The target is E6, a papillomavirus protein, and the binder is a 64-residue minibinder.

Target sequence: METYRPSNVAEYCAFYNLNFTDVGMRCCFCKAWLNCVELASFHYKSLSLLWRDNNVFACCCQCLRLSAKYEMERFYRCSVKAKIIEDVVQTPLIEIVIRCFHCFALLDLIEKIEHKYRDDSFHLVRHFWRGECRHCCRK

Starting binder sequence: MSRRLRRLSPAARRLIRNLLDLAAEIEETGEPVSLGDGGKGFEFDAEFAVDFAKFVLREFQRQN

The site on E6 combines a nonpolar loop patch at Phe29 and Cys30 with a helical face carrying Leu66, Ser67, Lys69 and Tyr70. The target's Ser48, Arg52, Arg99, Arg126 and Arg130 offer polar partners. The binder meets this surface with two helices, two strands and the loop between the strands. All structures and outcomes described here are computed predictions, not laboratory measurements. Each trial is compared with the current lead, initially the starting design.

Trial 1 makes p.Arg14Leu and p.Leu19Trp in the binder's first helix, where Arg14 grazes target Cys30 and Leu19 rests on target Phe29. The modelled interaction gets weaker. Leu14 makes no lasting contact, Trp19 still meets Phe29, and the binder's Leu15, Leu35 and Lys40 lose some packing. The bulky indole may displace its neighbours, although neither mutation is tested alone.

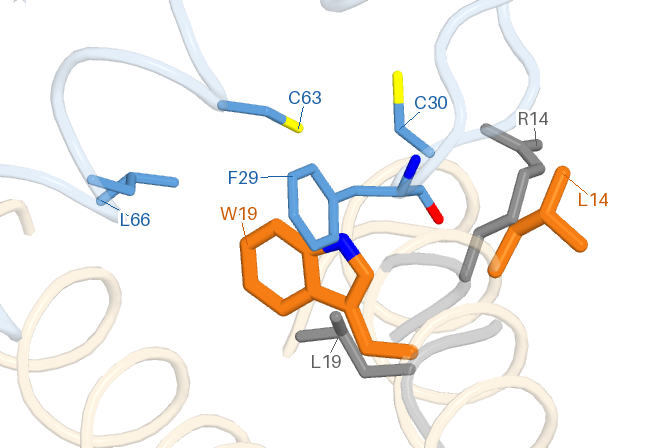
The mutations p.Arg14Leu and p.Leu19Trp, with old side chains in gray, new ones in orange, and target Phe29, Cys30, Cys63 and Leu66 in blue. These views use one predicted model apiece and draw its polar contacts as dashes; the discussion ignores those that don't recur across predictions.

Trial 2 changes the second helix with p.Phe55His and p.Phe60Ile. Phe55 lies across target Leu66, Lys69, Tyr70 and Glu73, while Phe60 touches Leu66. Together the mutations are expected to hurt. His55 retains only Tyr70 and Ile60 has no stable partner, so reduced nonpolar coverage of the target helix is a likely cause.

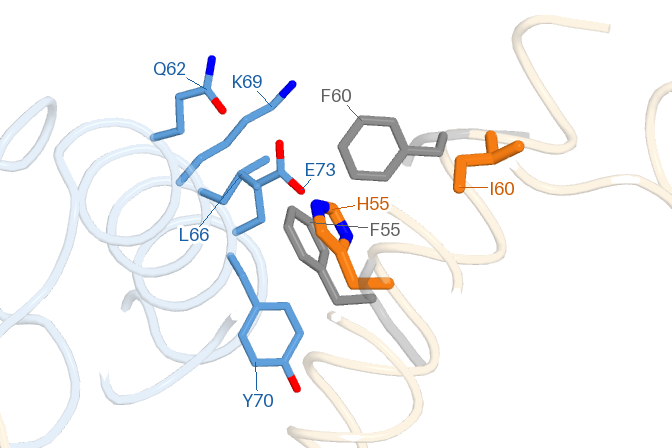
The mutations p.Phe55His and p.Phe60Ile beside target Leu66, Lys69, Tyr70 and Glu73.

Trial 3 introduces p.Gly38Asp at a binder loop position with no consistent target contact. The modelled interaction is essentially unchanged, and the current lead stays. The aspartate finds no regular partner either, which probably explains why the added charge matters so little.

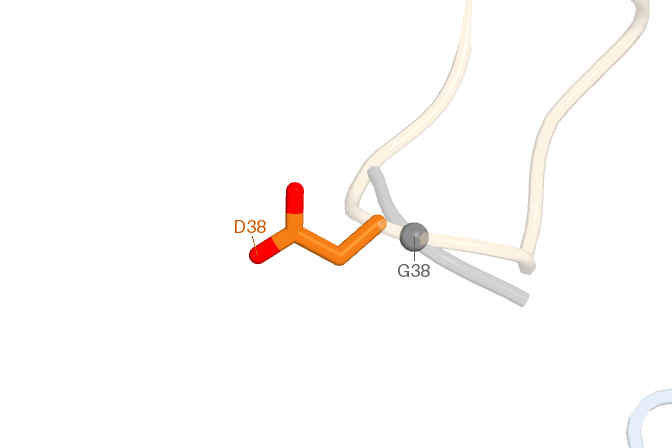
The mutation p.Gly38Asp, with no target residue near enough to draw.

Trial 4 combines p.Leu19Ile in the first helix with p.Phe52Leu in the second. Both original residues touch target Phe29, and Phe52 also reaches target Leu66, Ser67 and Tyr70. The modelled interaction gets stronger, and this pair enters the current lead. Ile19 keeps Phe29, while Leu52 keeps Phe29 and Tyr70. Shedding contacts does not explain a gain; perhaps the new shapes seat the helices more comfortably, but neither mutation can be credited separately.

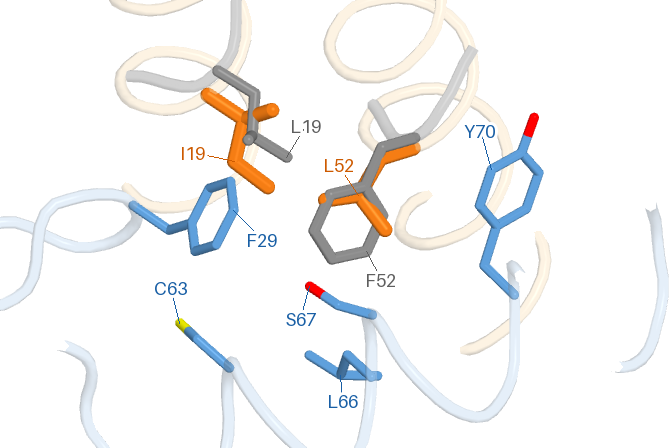
The mutations p.Leu19Ile and p.Phe52Leu with target Phe29, Leu66, Ser67 and Tyr70.

Trial 5 tests p.Lys40His and p.Leu52His. The backbone of Lys40, in the binder loop, hydrogen-bonds to target Arg99, and Leu52 sits against target Phe29 and Tyr70. The result is a much weaker modelled interaction. His40 keeps the backbone bond and touches target Val97, while His52 adds a hydrogen bond to target Ser67. Elsewhere, backbone bonds to target Arg52 and Ser48 disappear. Burying a polar imidazole at position 52 may cost more than its new bond repays.

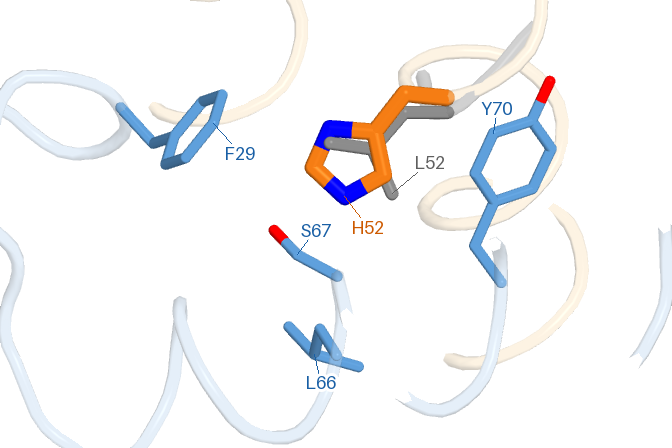
The mutation p.Leu52His among target Phe29, Leu66, Ser67 and Tyr70.

Trial 6 places p.Asp51Ser and p.Val56Arg in the second helix, where Asp51 leans on target Tyr70 and Val56 just brushes target Leu66. These changes are expected to hurt badly. Ser51 hydrogen-bonds to Tyr70 and Arg56 presses against Leu66, so the contacts alone do not account for the drop. One possibility is the cost of holding a charged group beside a nonpolar surface.

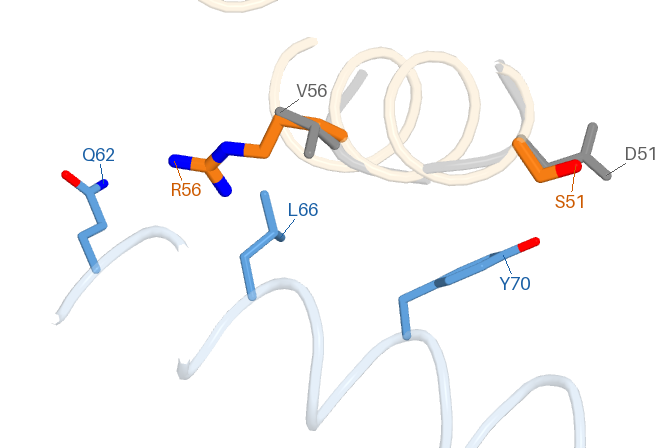
The mutations p.Asp51Ser and p.Val56Arg near target Gln62, Leu66 and Tyr70.

Trial 7 makes p.Gly36Gln in the binder loop, where the glycine lightly touches target Ser48 and Arg99. The modelled interaction gets far weaker. Gln36 forms a backbone hydrogen bond to Ser48, but binder Lys40 loses its bond to Arg99. Glycine permits backbone angles that other residues adopt poorly, and this loop may depend on them.

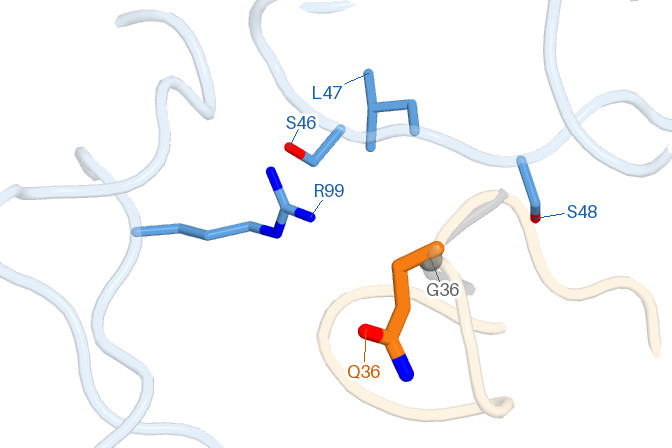
The mutation p.Gly36Gln beside target Ser46, Leu47, Ser48 and Arg99.

Trial 8 puts a shorter amide, p.Gly36Asn, at the same position beside target Ser48 and Arg99. It too is expected to hurt greatly. Asn36 only skims those residues and target Ser46 and Leu47. With both amides faring poorly, the likely requirement is glycine's flexibility or its lack of a side chain.

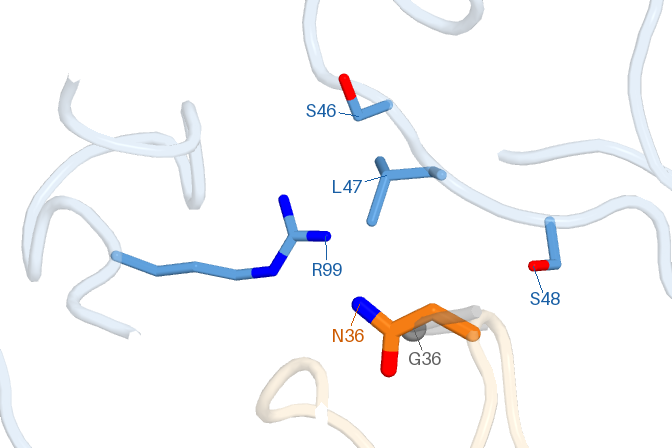
The mutation p.Gly36Asn with target Ser46, Leu47, Ser48 and Arg99.

Trial 9 tests p.Leu15Trp in the first helix, where the leucine contacts target Cys30. The modelled interaction weakens. Yet Trp15 reaches target Cys30, Gln62, Cys63 and Leu66, and binder Ile19 gains a backbone hydrogen bond with target Phe29. The contacts give no reason for the loss, though fitting so large a ring may introduce strain. Touching more of the target need not improve a design.

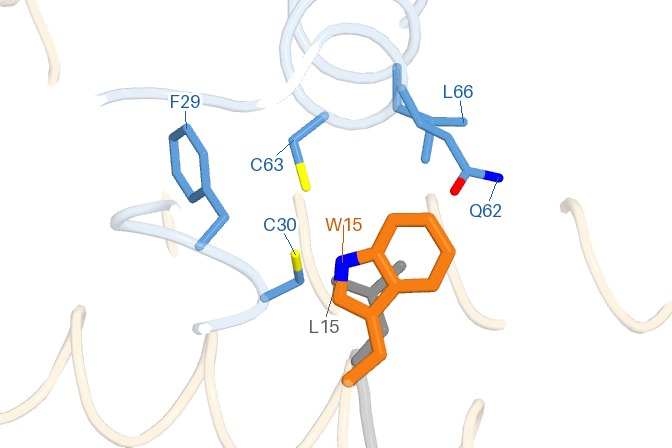
The mutation p.Leu15Trp near target Phe29, Cys30, Gln62, Cys63 and Leu66.

Trial 10 pairs p.Lys40Gln with p.Phe42Glu. Lys40 bonds through its backbone to target Arg99, and Phe42, on the binder's second strand, lies against target Ser67 and Phe104. The combination is expected to hurt. Gln40 merely grazes target Phe128. Glu42 touches target Phe104 and Phe128 and forms a salt bridge with target Arg130, but also approaches the target's Glu71. Charge repulsion and lost backbone bonds to target Ser48 and Arg99 may outweigh the bridge.

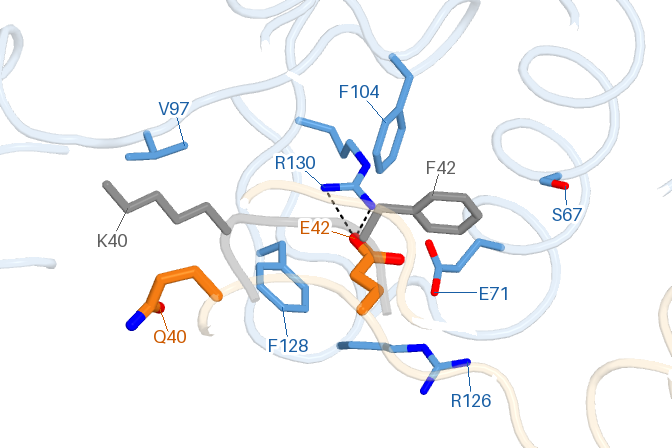
The mutations p.Lys40Gln and p.Phe42Glu with target Glu71, Phe104, Phe128 and Arg130.

Trial 11 makes p.Phe42Leu and p.Leu52Val. In the current lead, Phe42 meets target Ser67 and Phe104, and Leu52 meets target Phe29 and Tyr70. The modelled interaction becomes far weaker. The binder cannot be placed reliably on E6, so no new contacts can be described. Shrinking both side chains may leave too little to fill the interface, but their separate effects are unresolved here.

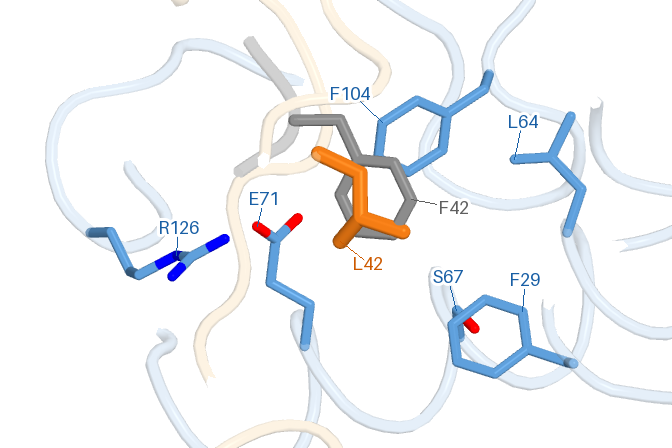
The mutation p.Phe42Leu with target Phe29, Leu64, Ser67 and Phe104.

Trial 12 brings together p.Leu19Ile's position and the second strand in p.Ile19Val and p.Phe42Tyr. Ile19 contacts target Phe29, and Phe42 contacts target Ser67 and Phe104. A weaker modelled interaction follows. Val19 still touches Phe29, while Tyr42 keeps Phe104 and hydrogen-bonds to Ser67. No lost contact explains this; looser packing by valine or the cost of burying a hydroxyl could contribute.

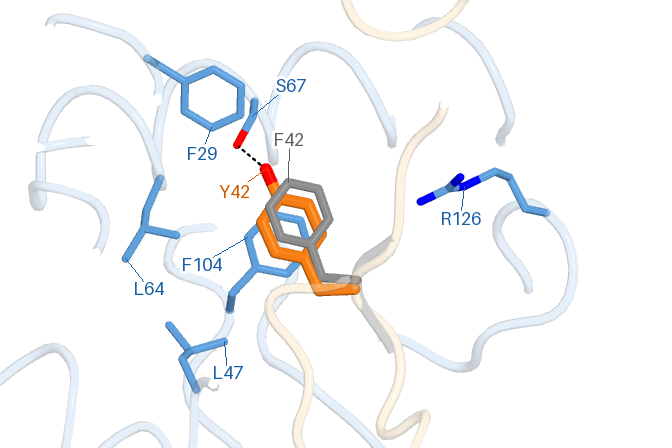
The mutation p.Phe42Tyr near target Phe29, Ser67 and Phe104.

Trial 13 applies p.Phe55Leu to the binder ring that spans target Lys69, Tyr70 and Glu73. This mutation is expected to hurt severely. Leu55 keeps Lys69 and Tyr70 but misses Glu73, and binder Leu52 trades Tyr70 for target Leu66. Taken with the histidine in trial 2, this suggests that position 55 needs a side chain both broad and nonpolar.

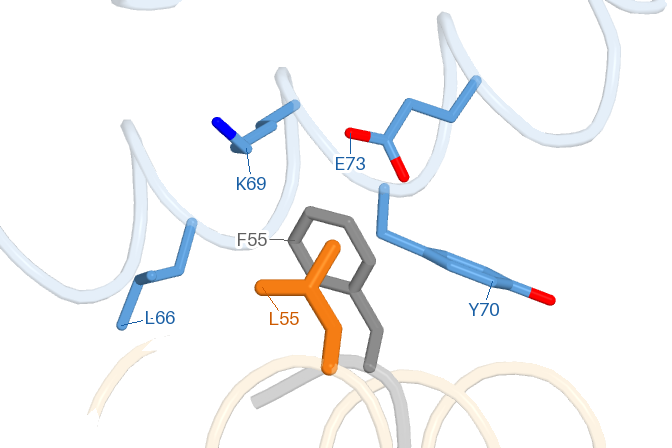
The mutation p.Phe55Leu against target Leu66, Lys69, Tyr70 and Glu73.

Trial 14 combines p.Gly38Asp with p.Phe44Ala. Gly38 has no regular partner, while Phe44, on the second strand, touches target Phe29. The modelled interaction strengthens, and both mutations join the current lead. Neither new residue holds a target contact, but the binder's Glu25, Thr29 and Glu31 make new contacts with target Arg52, even as Glu25 and binder Lys40 lose backbone bonds. Since p.Gly38Asp alone is neutral in the starting design, removing the ring may be what lets the binder settle differently, though the backgrounds differ.

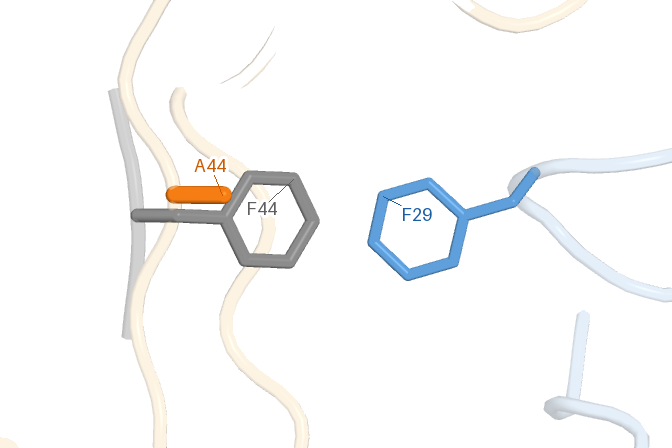
The mutation p.Phe44Ala beside target Phe29.

Trial 15 makes p.Val56Lys and p.Glu59Asp in the second helix. Val56 now rests on target Leu66, and Glu59 lies along target Lys69, forming a salt bridge with it close to target Glu73. The modelled interaction gets much weaker. Lys56 still touches Leu66, and Asp59 keeps the bridge but loses the packing. As in trial 6, a positive charge beside Leu66 is a plausible cause, although each trial includes another mutation.

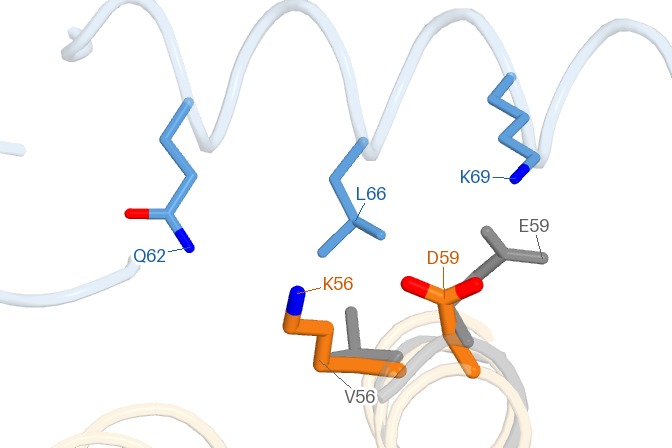
The mutations p.Val56Lys and p.Glu59Asp near target Gln62, Leu66 and Lys69.

Trial 16 tests p.Phe42Leu alone, replacing a ring that now contacts target Phe29, Ser67 and Phe104. The mutation is expected to help and is kept in the current lead. Leu42 preserves those contacts. Its binder neighbours Lys40 and Glu43 reach target Phe128, and Lys40 gains a backbone bond to target Arg130, so the smaller side chain may let the strand approach more closely. This points toward Val52, or the combination, as the trouble in trial 11, although positions 38 and 44 have also changed since then.

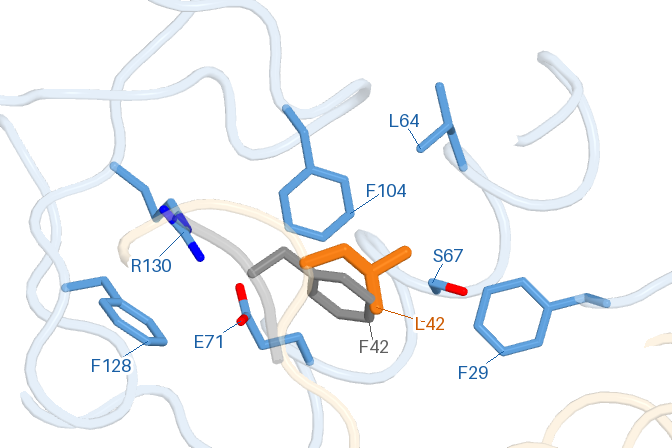
The mutation p.Phe42Leu among target Phe29, Ser67, Phe104, Phe128 and Arg130.

Trial 17 introduces p.Leu22Tyr in the first helix, where the leucine touches target Phe29 and Arg52. The modelled interaction weakens sharply. Tyr22 keeps only Phe29, and binder Thr29 loses its hydrogen bond to Arg52. The larger ring probably disturbs the arrangement around that arginine.

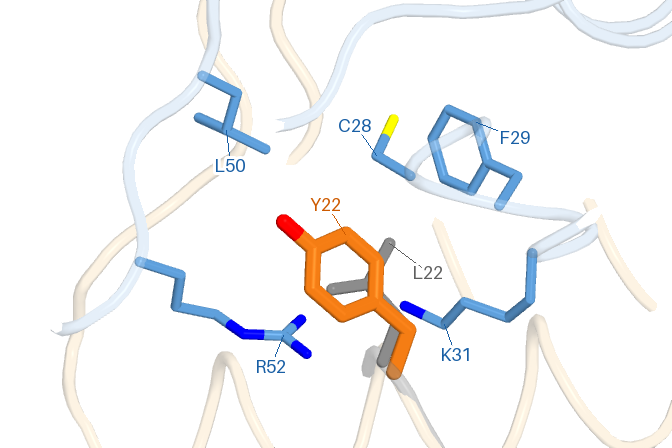
The mutation p.Leu22Tyr near target Phe29, Lys31, Leu50 and Arg52.

The best design overall comes from trial 16 and carries p.Leu19Ile, p.Gly38Asp, p.Phe42Leu, p.Phe44Ala and p.Phe52Leu. Its modelled interaction is far stronger than that of the starting design, and its interface is predicted with confidence.

Final binder sequence: MSRRLRRLSPAARRLIRNILDLAAEIEETGEPVSLGDDGKGLEADAEFAVDLAKFVLREFQRQN

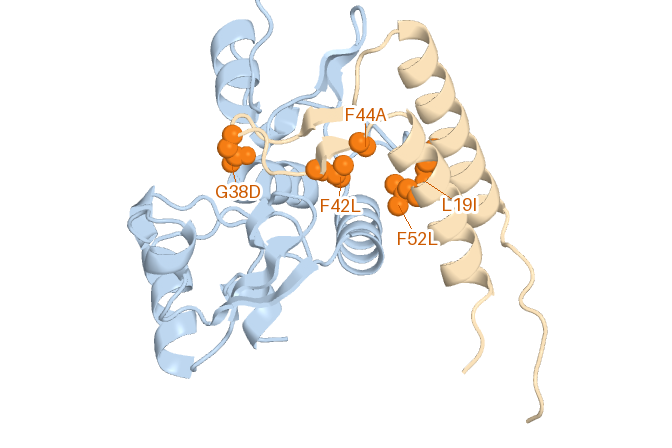
The whole final complex, with the target in pale blue, the binder in pale orange and side chains that differ from the start as orange spheres.

Against E6, the predictions favor medium-sized aliphatic side chains around target Phe29, supplied by the binder's Leu15, Ile19, Leu22, Leu42 and Leu52, with a small alanine at position 44. They favor a broad nonpolar ring at binder position 55, covering target Lys69, Tyr70 and Glu73, and glycine at loop position 36. Binder Phe48 also covers the target helix, though no trial varies it. Polar contacts complete the best design: binder Glu25, Thr29 and Glu31 engage target Arg52, binder Asp38 and Glu59 form salt bridges with target Arg99 and Lys69 respectively, and the binder's backbone bonds to target Ser48, Arg126 and Arg130.

The predictions argue most directly against large aromatics at binder positions 15 and 22, replacing Gly36, and trimming Phe55. Paired mutations suggest, less firmly, avoiding polar groups at positions 42 and 52, valine at 52, and positive charge at 56. Overall, they favor nonpolar side chains sized to the available space over extra bulk or extra hydrogen bonds in the centre of the interface.